# Substitutions in a minibinder against toluene monooxygenase

The binder covered a patch of bacterial toluene monooxygenase made of strands, loops and short helical stretches, where aromatic and other nonpolar side chains lay among charged ones. All structures and binding effects described here were computed, so experiments might show something different.

Target sequence: MNPIENAGFTHVGPVLESSETARGIVRAIQSLNPEVEIYDHGAYLRVLAPQRCVVTRIAIERTLGRTFHLPSDLECVMPSFKGQFFVNESEARWTAGNT

Starting binder, 65 residues: GKYEFTFIRTSAVKNLSEESIERLKSRFLKFIEKLEKEDPDPEVVEEAIEDLVNIGLPFSYRRIN

The predicted pose of the binder on its target:
């Protein structure tokens, strides 16, 4: 049954194209989401946290050592994600849903 | 590519600007094209497509050929 995975989910987060930038984003996510798991598929990194995944611009800038703009710089390295995606200039979050 | 993608607006993107949606659509398509070019293993490419279109980024797809 194809739609079961599309109708509900418990783990959420971005899929990031592997790069120095992506690894810095992952470190920032790990600092803010203690239950997060990172899966390295070579070409991309899958980030999954139970129910909610949150990352702030400031945390990303801290790990990268340079300026970082939300949403544009994140969206340039995030070919996909799981969950409902919310973003403004200060933070990005992915949340679980029941649909 | 070997796949045709159709964008579908779901609740996953309901709070995004049109600029964000266009950027995400473009990034997704460029990433799939890159995977097909750099990694010829069709199982890896299809697994990535399934992950990318499942619940999150709102595409459906079909194999062409």
């Amino acid at each position: 049954m194809n739609p079961i995975e599309n109708a509900g989910f418990t783990h959420v987060g971005p899929v990031l194209e592997s790069s120095e930038t992506a690894r810095g984003i992952v470190r920032a996510i790990q600092s803010l989401n203690p239950e997060v798991e990172i899966y390295d598929h070579g070409a991309y990194l899958r980030v999954l946290a139970p129910q909610r995944c949150v990352v702030t611009r400031i945390a990303i800038e801290r790990t990268l050592g340079r300026t970082f703009h939300l949403p544009s710089d994140l969206e340039c390295v995030m070919p996909s994600f799981k969950g409902q995606f919310f973003v403004n200039e200060s933070e990005a979050r992915w949340t679980a849903g029941n649909t | 590519g070997k796949y045709e993608f159709t964008f579908i607006r779901t609740s996953a993107v309901k709070n995004l600007s049109e600029e964000s949606i266009e950027r995400l659509k473009s990034r997704f398509l460029k990433f799939i094209e890159k995977l097909e070019k750099e990694d010829p293993d069709p199982e890896v490419v299809e697994e990535a497509i399934e992950d990318l279109v499942n619940i999150g980024l709102p595409f459906s797809y079909r194999r062409i050929n």

In the starting model, the binder's first helix paired basic side chains with target Glu17 and Glu75, its second helix met target Tyr44, Arg46 and Ser80, and its loops rested against target Phe81 and Phe85. Each design was made from the best one so far, called the reference, and compared with it. Substitutions always refer to the binder.

1. Arg23Lys and Phe31Leu, both in the first helix, together weakened the predicted interaction. Arg23 had touched target Ser72 and formed a salt bridge with Glu75, whereas lysine only rested against Glu75. Leu31 kept the phenylalanine's contacts with target Tyr44 and Pro79 but missed Glu17, which also lost its salt bridge to binder Lys34. The lost charge pairs may have outweighed new packing elsewhere.

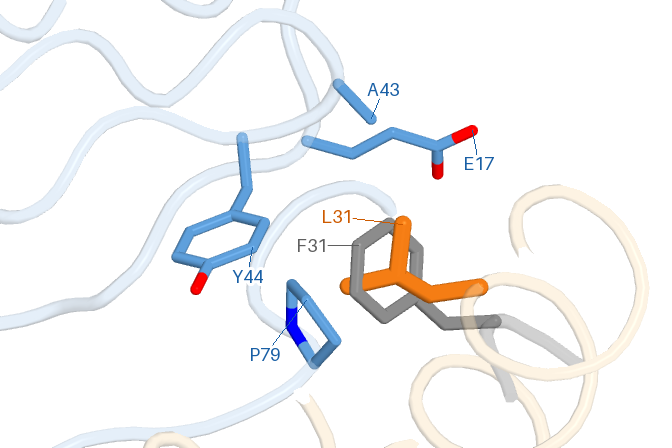
Phe31Leu, with the old side chain gray, the new one orange, and target Glu17, Ala43, Tyr44 and Pro79 blue. In every panel, a dashed line is a polar contact in that particular model; a bond that most other predictions lack is treated as absent in the text.

2. The binder bearing Ser20Gly and Leu57Ala was predicted to underperform the reference. Glycine removed a hydrogen bond from the first helix to target Glu75. In the loop, Leu57 had lain against target Ser80 and Phe81, while alanine hardly reached Phe81. Either loss could have been responsible.

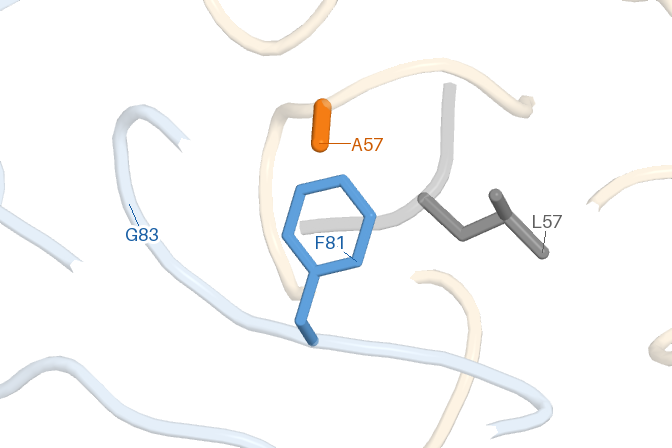
Leu57Ala near target Phe81 and Gly83, with the old binder laid onto the new pose.

3. Asn15Asp was roughly neutral for predicted binding. This loop residue exchanged packing against target Phe86 for a hydrogen bond to Gln84, apparently an even trade. The substitution was not kept.

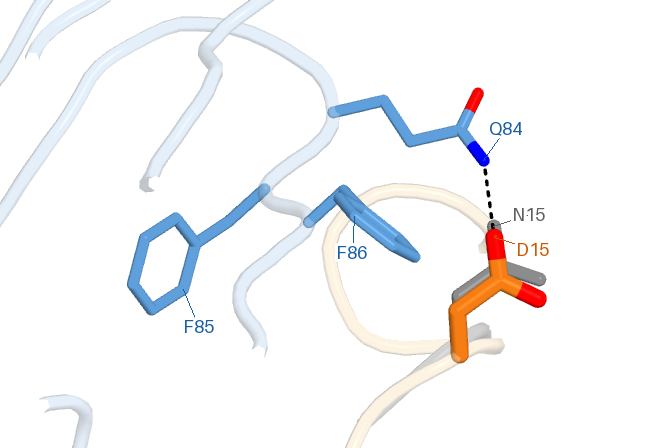
Asn15Asp beside target Gln84, Phe85 and Phe86.

4. Consider Arg23Asp, which worsened modelled binding. The salt bridge to target Glu75 gave way to two neighboring negative charges, which probably repelled each other. One helical turn away, binder Arg27 also lost its salt bridge to target Glu17.

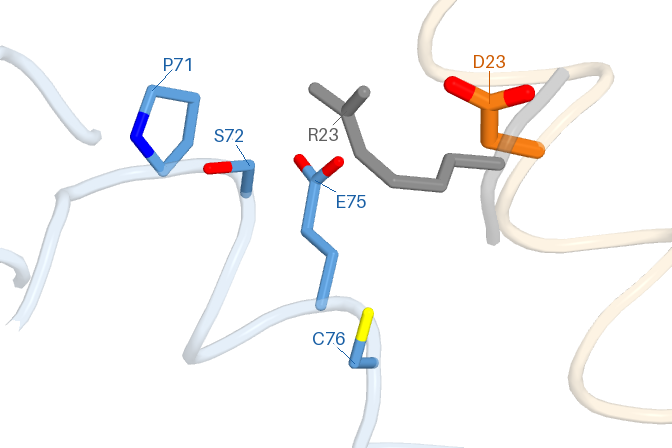
Arg23Asp with target Pro71, Ser72, Glu75 and Cys76.

5. Calculations indicated that Phe28Trp with Gly56Ser was about neutral toward complex formation. Both original residues had only grazed the target. Tryptophan in the first helix now pressed against target Pro79, and serine in the loop against Phe81 and Lys82. The added contact brought no clear benefit, and the reference stayed.

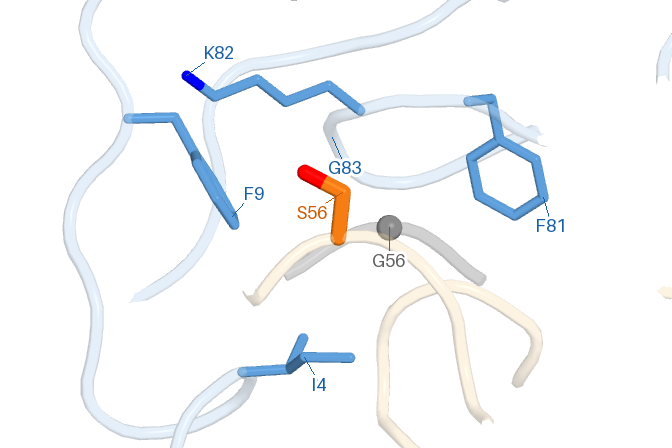
Gly56Ser near target Ile4, Phe9, Phe81, Lys82 and Gly83.

6. The thing to know about Lys14Leu with Phe28Ala is that the pair greatly weakened the predicted interaction, leaving no reliable placement for the binder. Loop residue Lys14 had only brushed target Gln84, as Phe28 had Pro79, so lost target contacts explained little. Removing a large ring may have undermined the binder's own core.

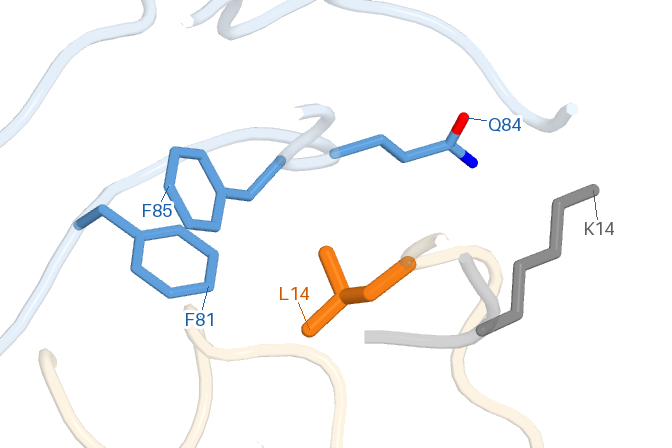
Lys14Leu near target Phe81, Gln84 and Phe85.

7. The binder bearing Ser20Glu and Leu52Met fell far below the reference in the predictions, and its position was uncertain. Glutamate put a negative charge where serine had hydrogen-bonded to target Glu75. In the second helix, Leu52 had fitted against target Val15 and Ser80, with a backbone hydrogen bond to the latter. Repulsion and disturbed packing were both plausible causes.

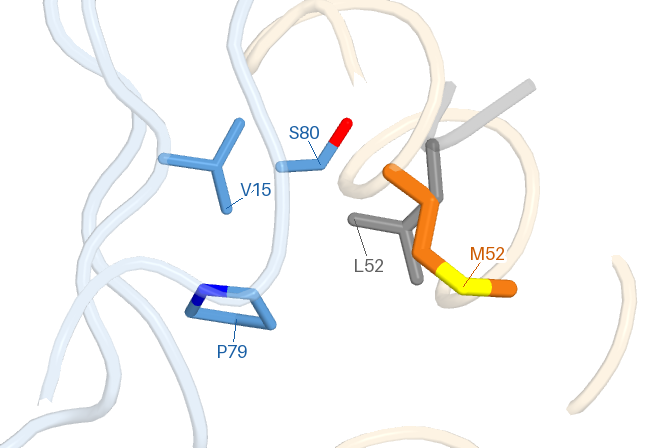
Leu52Met laid onto the earlier design's pose, with target Val15, Pro79 and Ser80.

8. Phe28Gln was strongly unfavorable for computed binding and gave no trustworthy complex. Here a single substitution sufficed, although Phe28 had scarcely touched target Pro79. Since tryptophan had been tolerated in design 5, a large hydrophobic ring probably helped hold the binder in shape.

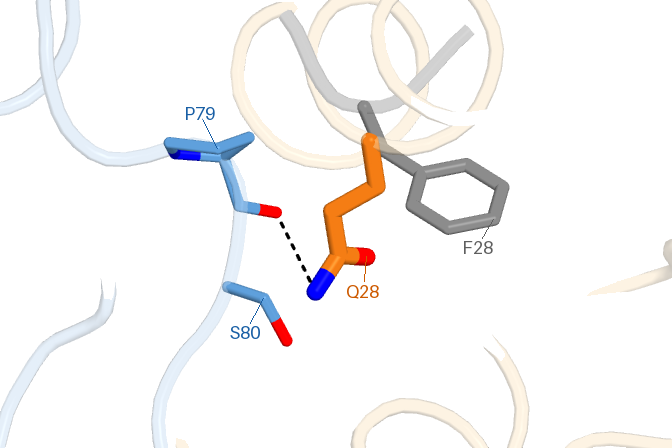
Phe28Gln beside target Pro79 and Ser80.

9. Consider Phe31Lys with Leu35Glu, which sharply worsened predicted binding and left the docking unresolved. Phe31 had nestled among target Glu17, Tyr44 and Pro79, while Leu35 had skimmed Ala43. Placing charges on this nonpolar stretch of the first helix likely made it costly to bury.

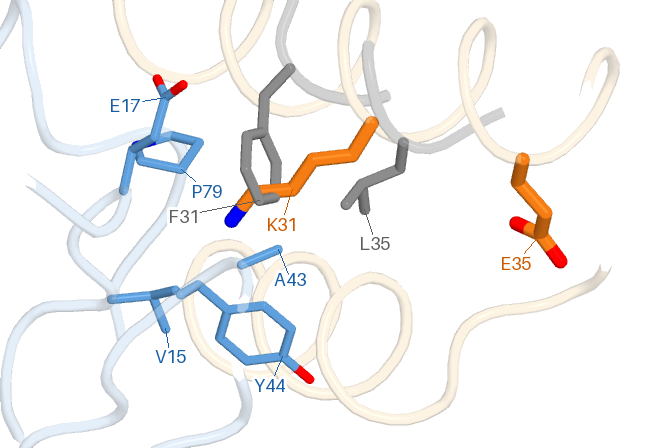
Phe31Lys and Leu35Glu laid onto the earlier design's pose, with target Val15, Glu17, Ala43, Tyr44 and Pro79.

10. Calculations indicated that Phe31Tyr disfavored complex formation. The ring kept the same partners, while binder Arg27 lost contact with target Pro79 and binder Ile55 gained target Val15 and Arg46. These shifts did not clearly explain the result, though the added hydroxyl may have been poorly accommodated.

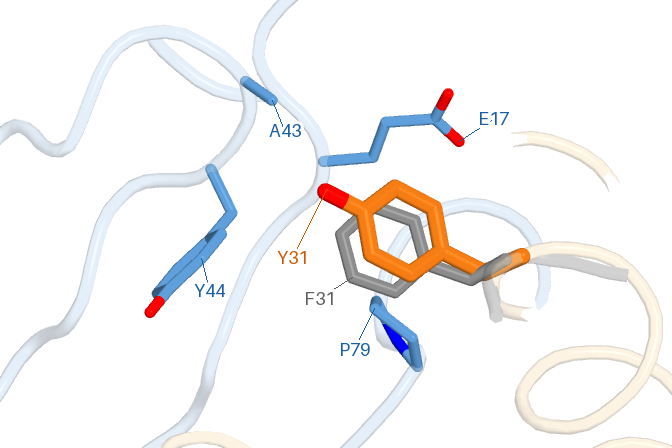
Phe31Tyr among target Glu17, Ala43, Tyr44 and Pro79.

11. Phe31Asn with Asp51Glu severely weakened the modelled interaction, and no dependable arrangement emerged. Asparagine removed the ring that had met target Tyr44 and Pro79. In the second helix, Asp51 had made a hydrogen bond to target Tyr44 and a salt bridge to Arg46. Glutamate kept the charge, but its extra length may have spoiled that geometry.

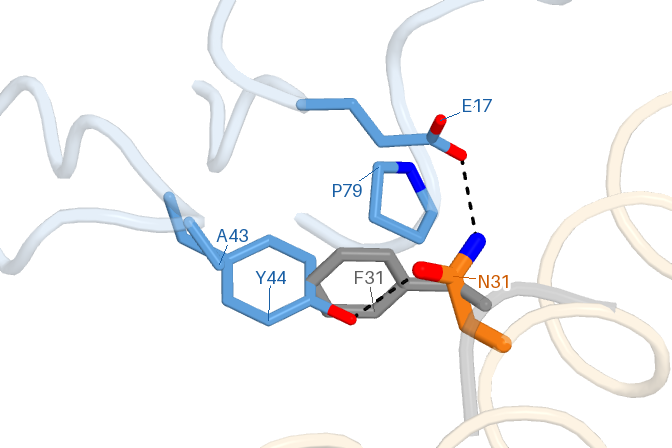
Phe31Asn with target Glu17, Ala43, Tyr44 and Pro79.

12. The binder bearing Leu16Glu and Arg23Ser was predicted to do far worse than the reference and could not be placed with confidence. Loop residue Leu16 had leaned on target Phe85, and Arg23 had paired with target Glu75. The design presumably gave up a hydrophobic contact and a salt bridge at once.

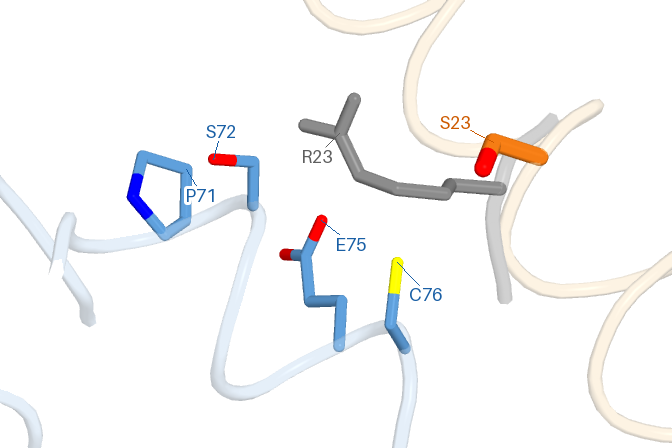
Arg23Ser laid onto the earlier design's pose, with target Pro71, Ser72, Glu75 and Cys76.

13. Leu16Arg was unfavorable for predicted binding. Where leucine had packed against target Phe85, arginine made only glancing contact with it and with Pro71, Glu75 and Val87. Binder Arg23 and Leu24 lost packing too. Together with design 12, this suggested that the site suited a nonpolar side chain better than either charge.

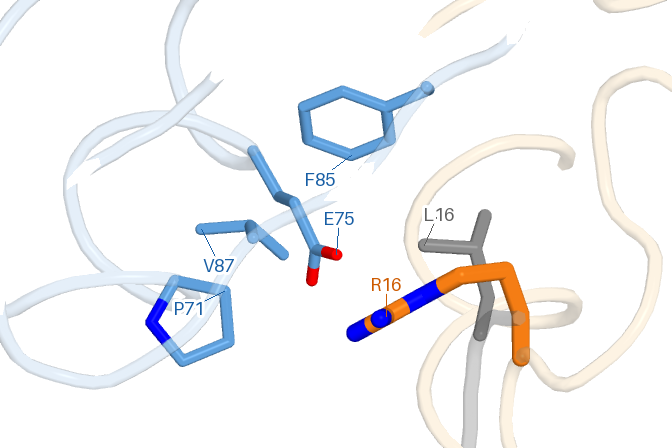
Leu16Arg near target Pro71, Glu75, Phe85 and Val87.

14. Consider Phe28His with Asp51Trp, which made computed binding much worse and left the binding mode in doubt. Histidine offered a smaller, more polar ring at a position already sensitive to glutamine. Tryptophan was bulky and could not replace the salt bridge to target Arg46. Their separate effects remained unknown.

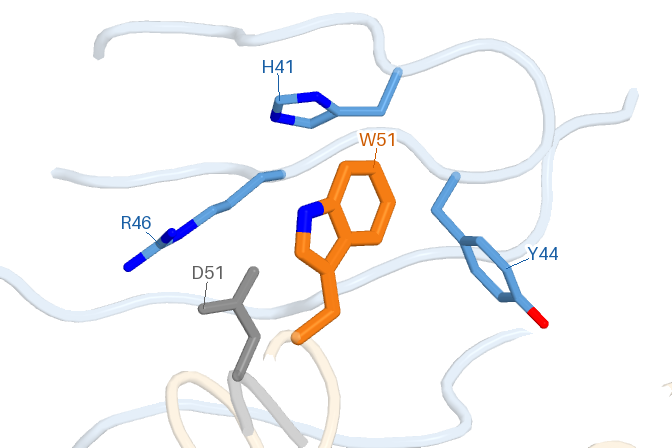
Asp51Trp beside target His41, Tyr44 and Arg46.

15. Calculations indicated that Leu57Phe favored complex formation. Like leucine, phenylalanine lay against target Ser80 and Phe81, but its broader ring may have covered them better, consistent with the decline when alanine stood here in design 2. Binder Leu52 also gained contact with target Tyr44, as it had in several unimproved designs. This design became the reference.

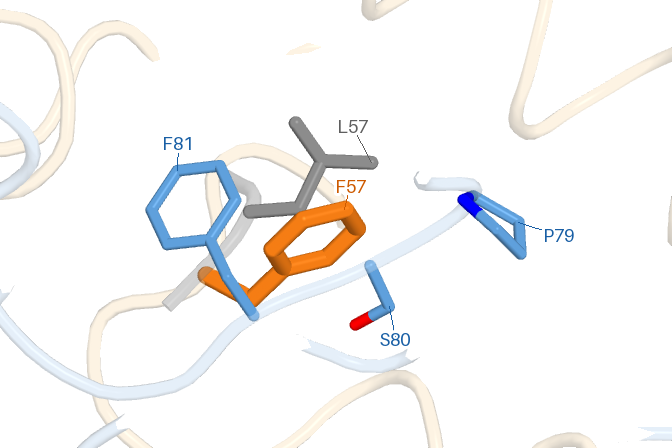
Leu57Phe with target Pro79, Ser80 and Phe81.

16. The thing to know about Arg27Ala with Lys30Ser, added to Leu57Phe, is that the pair strengthened the predicted interaction. Arg27 had formed a salt bridge with target Glu17, hydrogen-bonded to the Cys76 backbone and packed against Cys76 and Pro79, whereas alanine only skimmed the surface. Position 30, also in the first helix, had no lasting target contact before or after. Binder Ser11 gained a backbone hydrogen bond to target Gln84, but the contacts did not readily explain the improvement. Neither substitution could be credited alone, and both were kept.

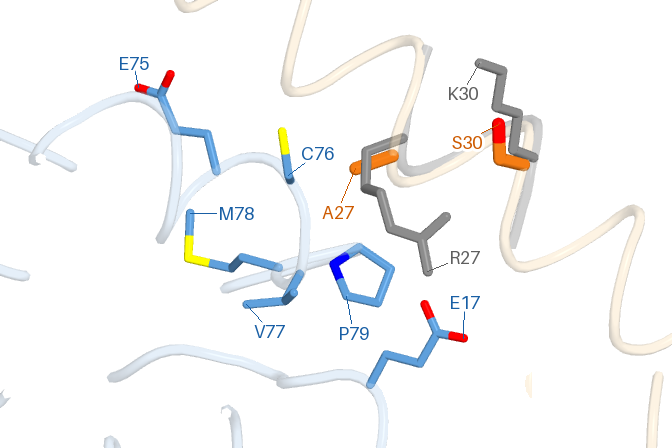
Arg27Ala and Lys30Ser with target Glu17 and the stretch from Glu75 to Pro79.

The best design carried Arg27Ala, Lys30Ser and Leu57Phe. It was predicted to be far better than the starting binder, with a confidently modelled interface.

Final sequence: GKYEFTFIRTSAVKNLSEESIERLKSAFLSFIEKLEKEDPDPEVVEEAIEDLVNIGFPFSYRRIN

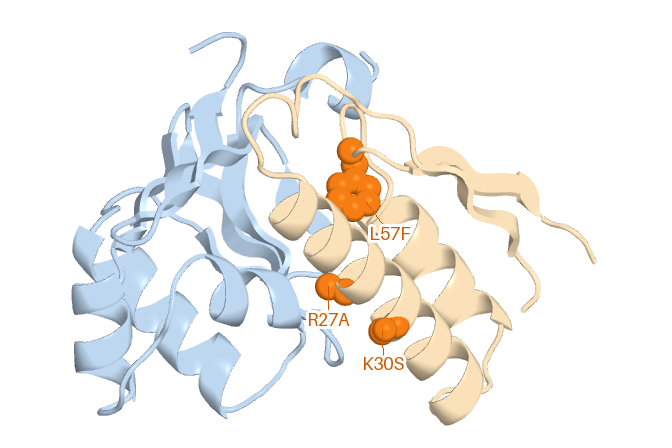
The final complex, with the target pale blue, the binder pale orange and the side chains changed by Arg27Ala, Lys30Ser and Leu57Phe as orange spheres.

Overall, the predictions favored nonpolar binder residues over the target's rings: Leu16 and Leu24 against Phe85, Phe31 against Tyr44 and Pro79, Leu52 against Val15 and Tyr44, and an aromatic residue at 57 against Phe81. Around these, the best design retained Ser20 and Arg23 for target Glu75, Lys34 for target Glu17, Asp51 for target Tyr44 and Arg46, and a backbone hydrogen bond from Ala12 to target Phe85.

The predictions also favored a large hydrophobic ring at binder position 28 and, as a pair, small residues at 27 and 30, even at the cost of a salt bridge. They argued against charge at 16, an acid at 23, polar replacements at 28 or 31 and, on the evidence of paired substitutions only, replacing Ser20, Asp51 or Leu52.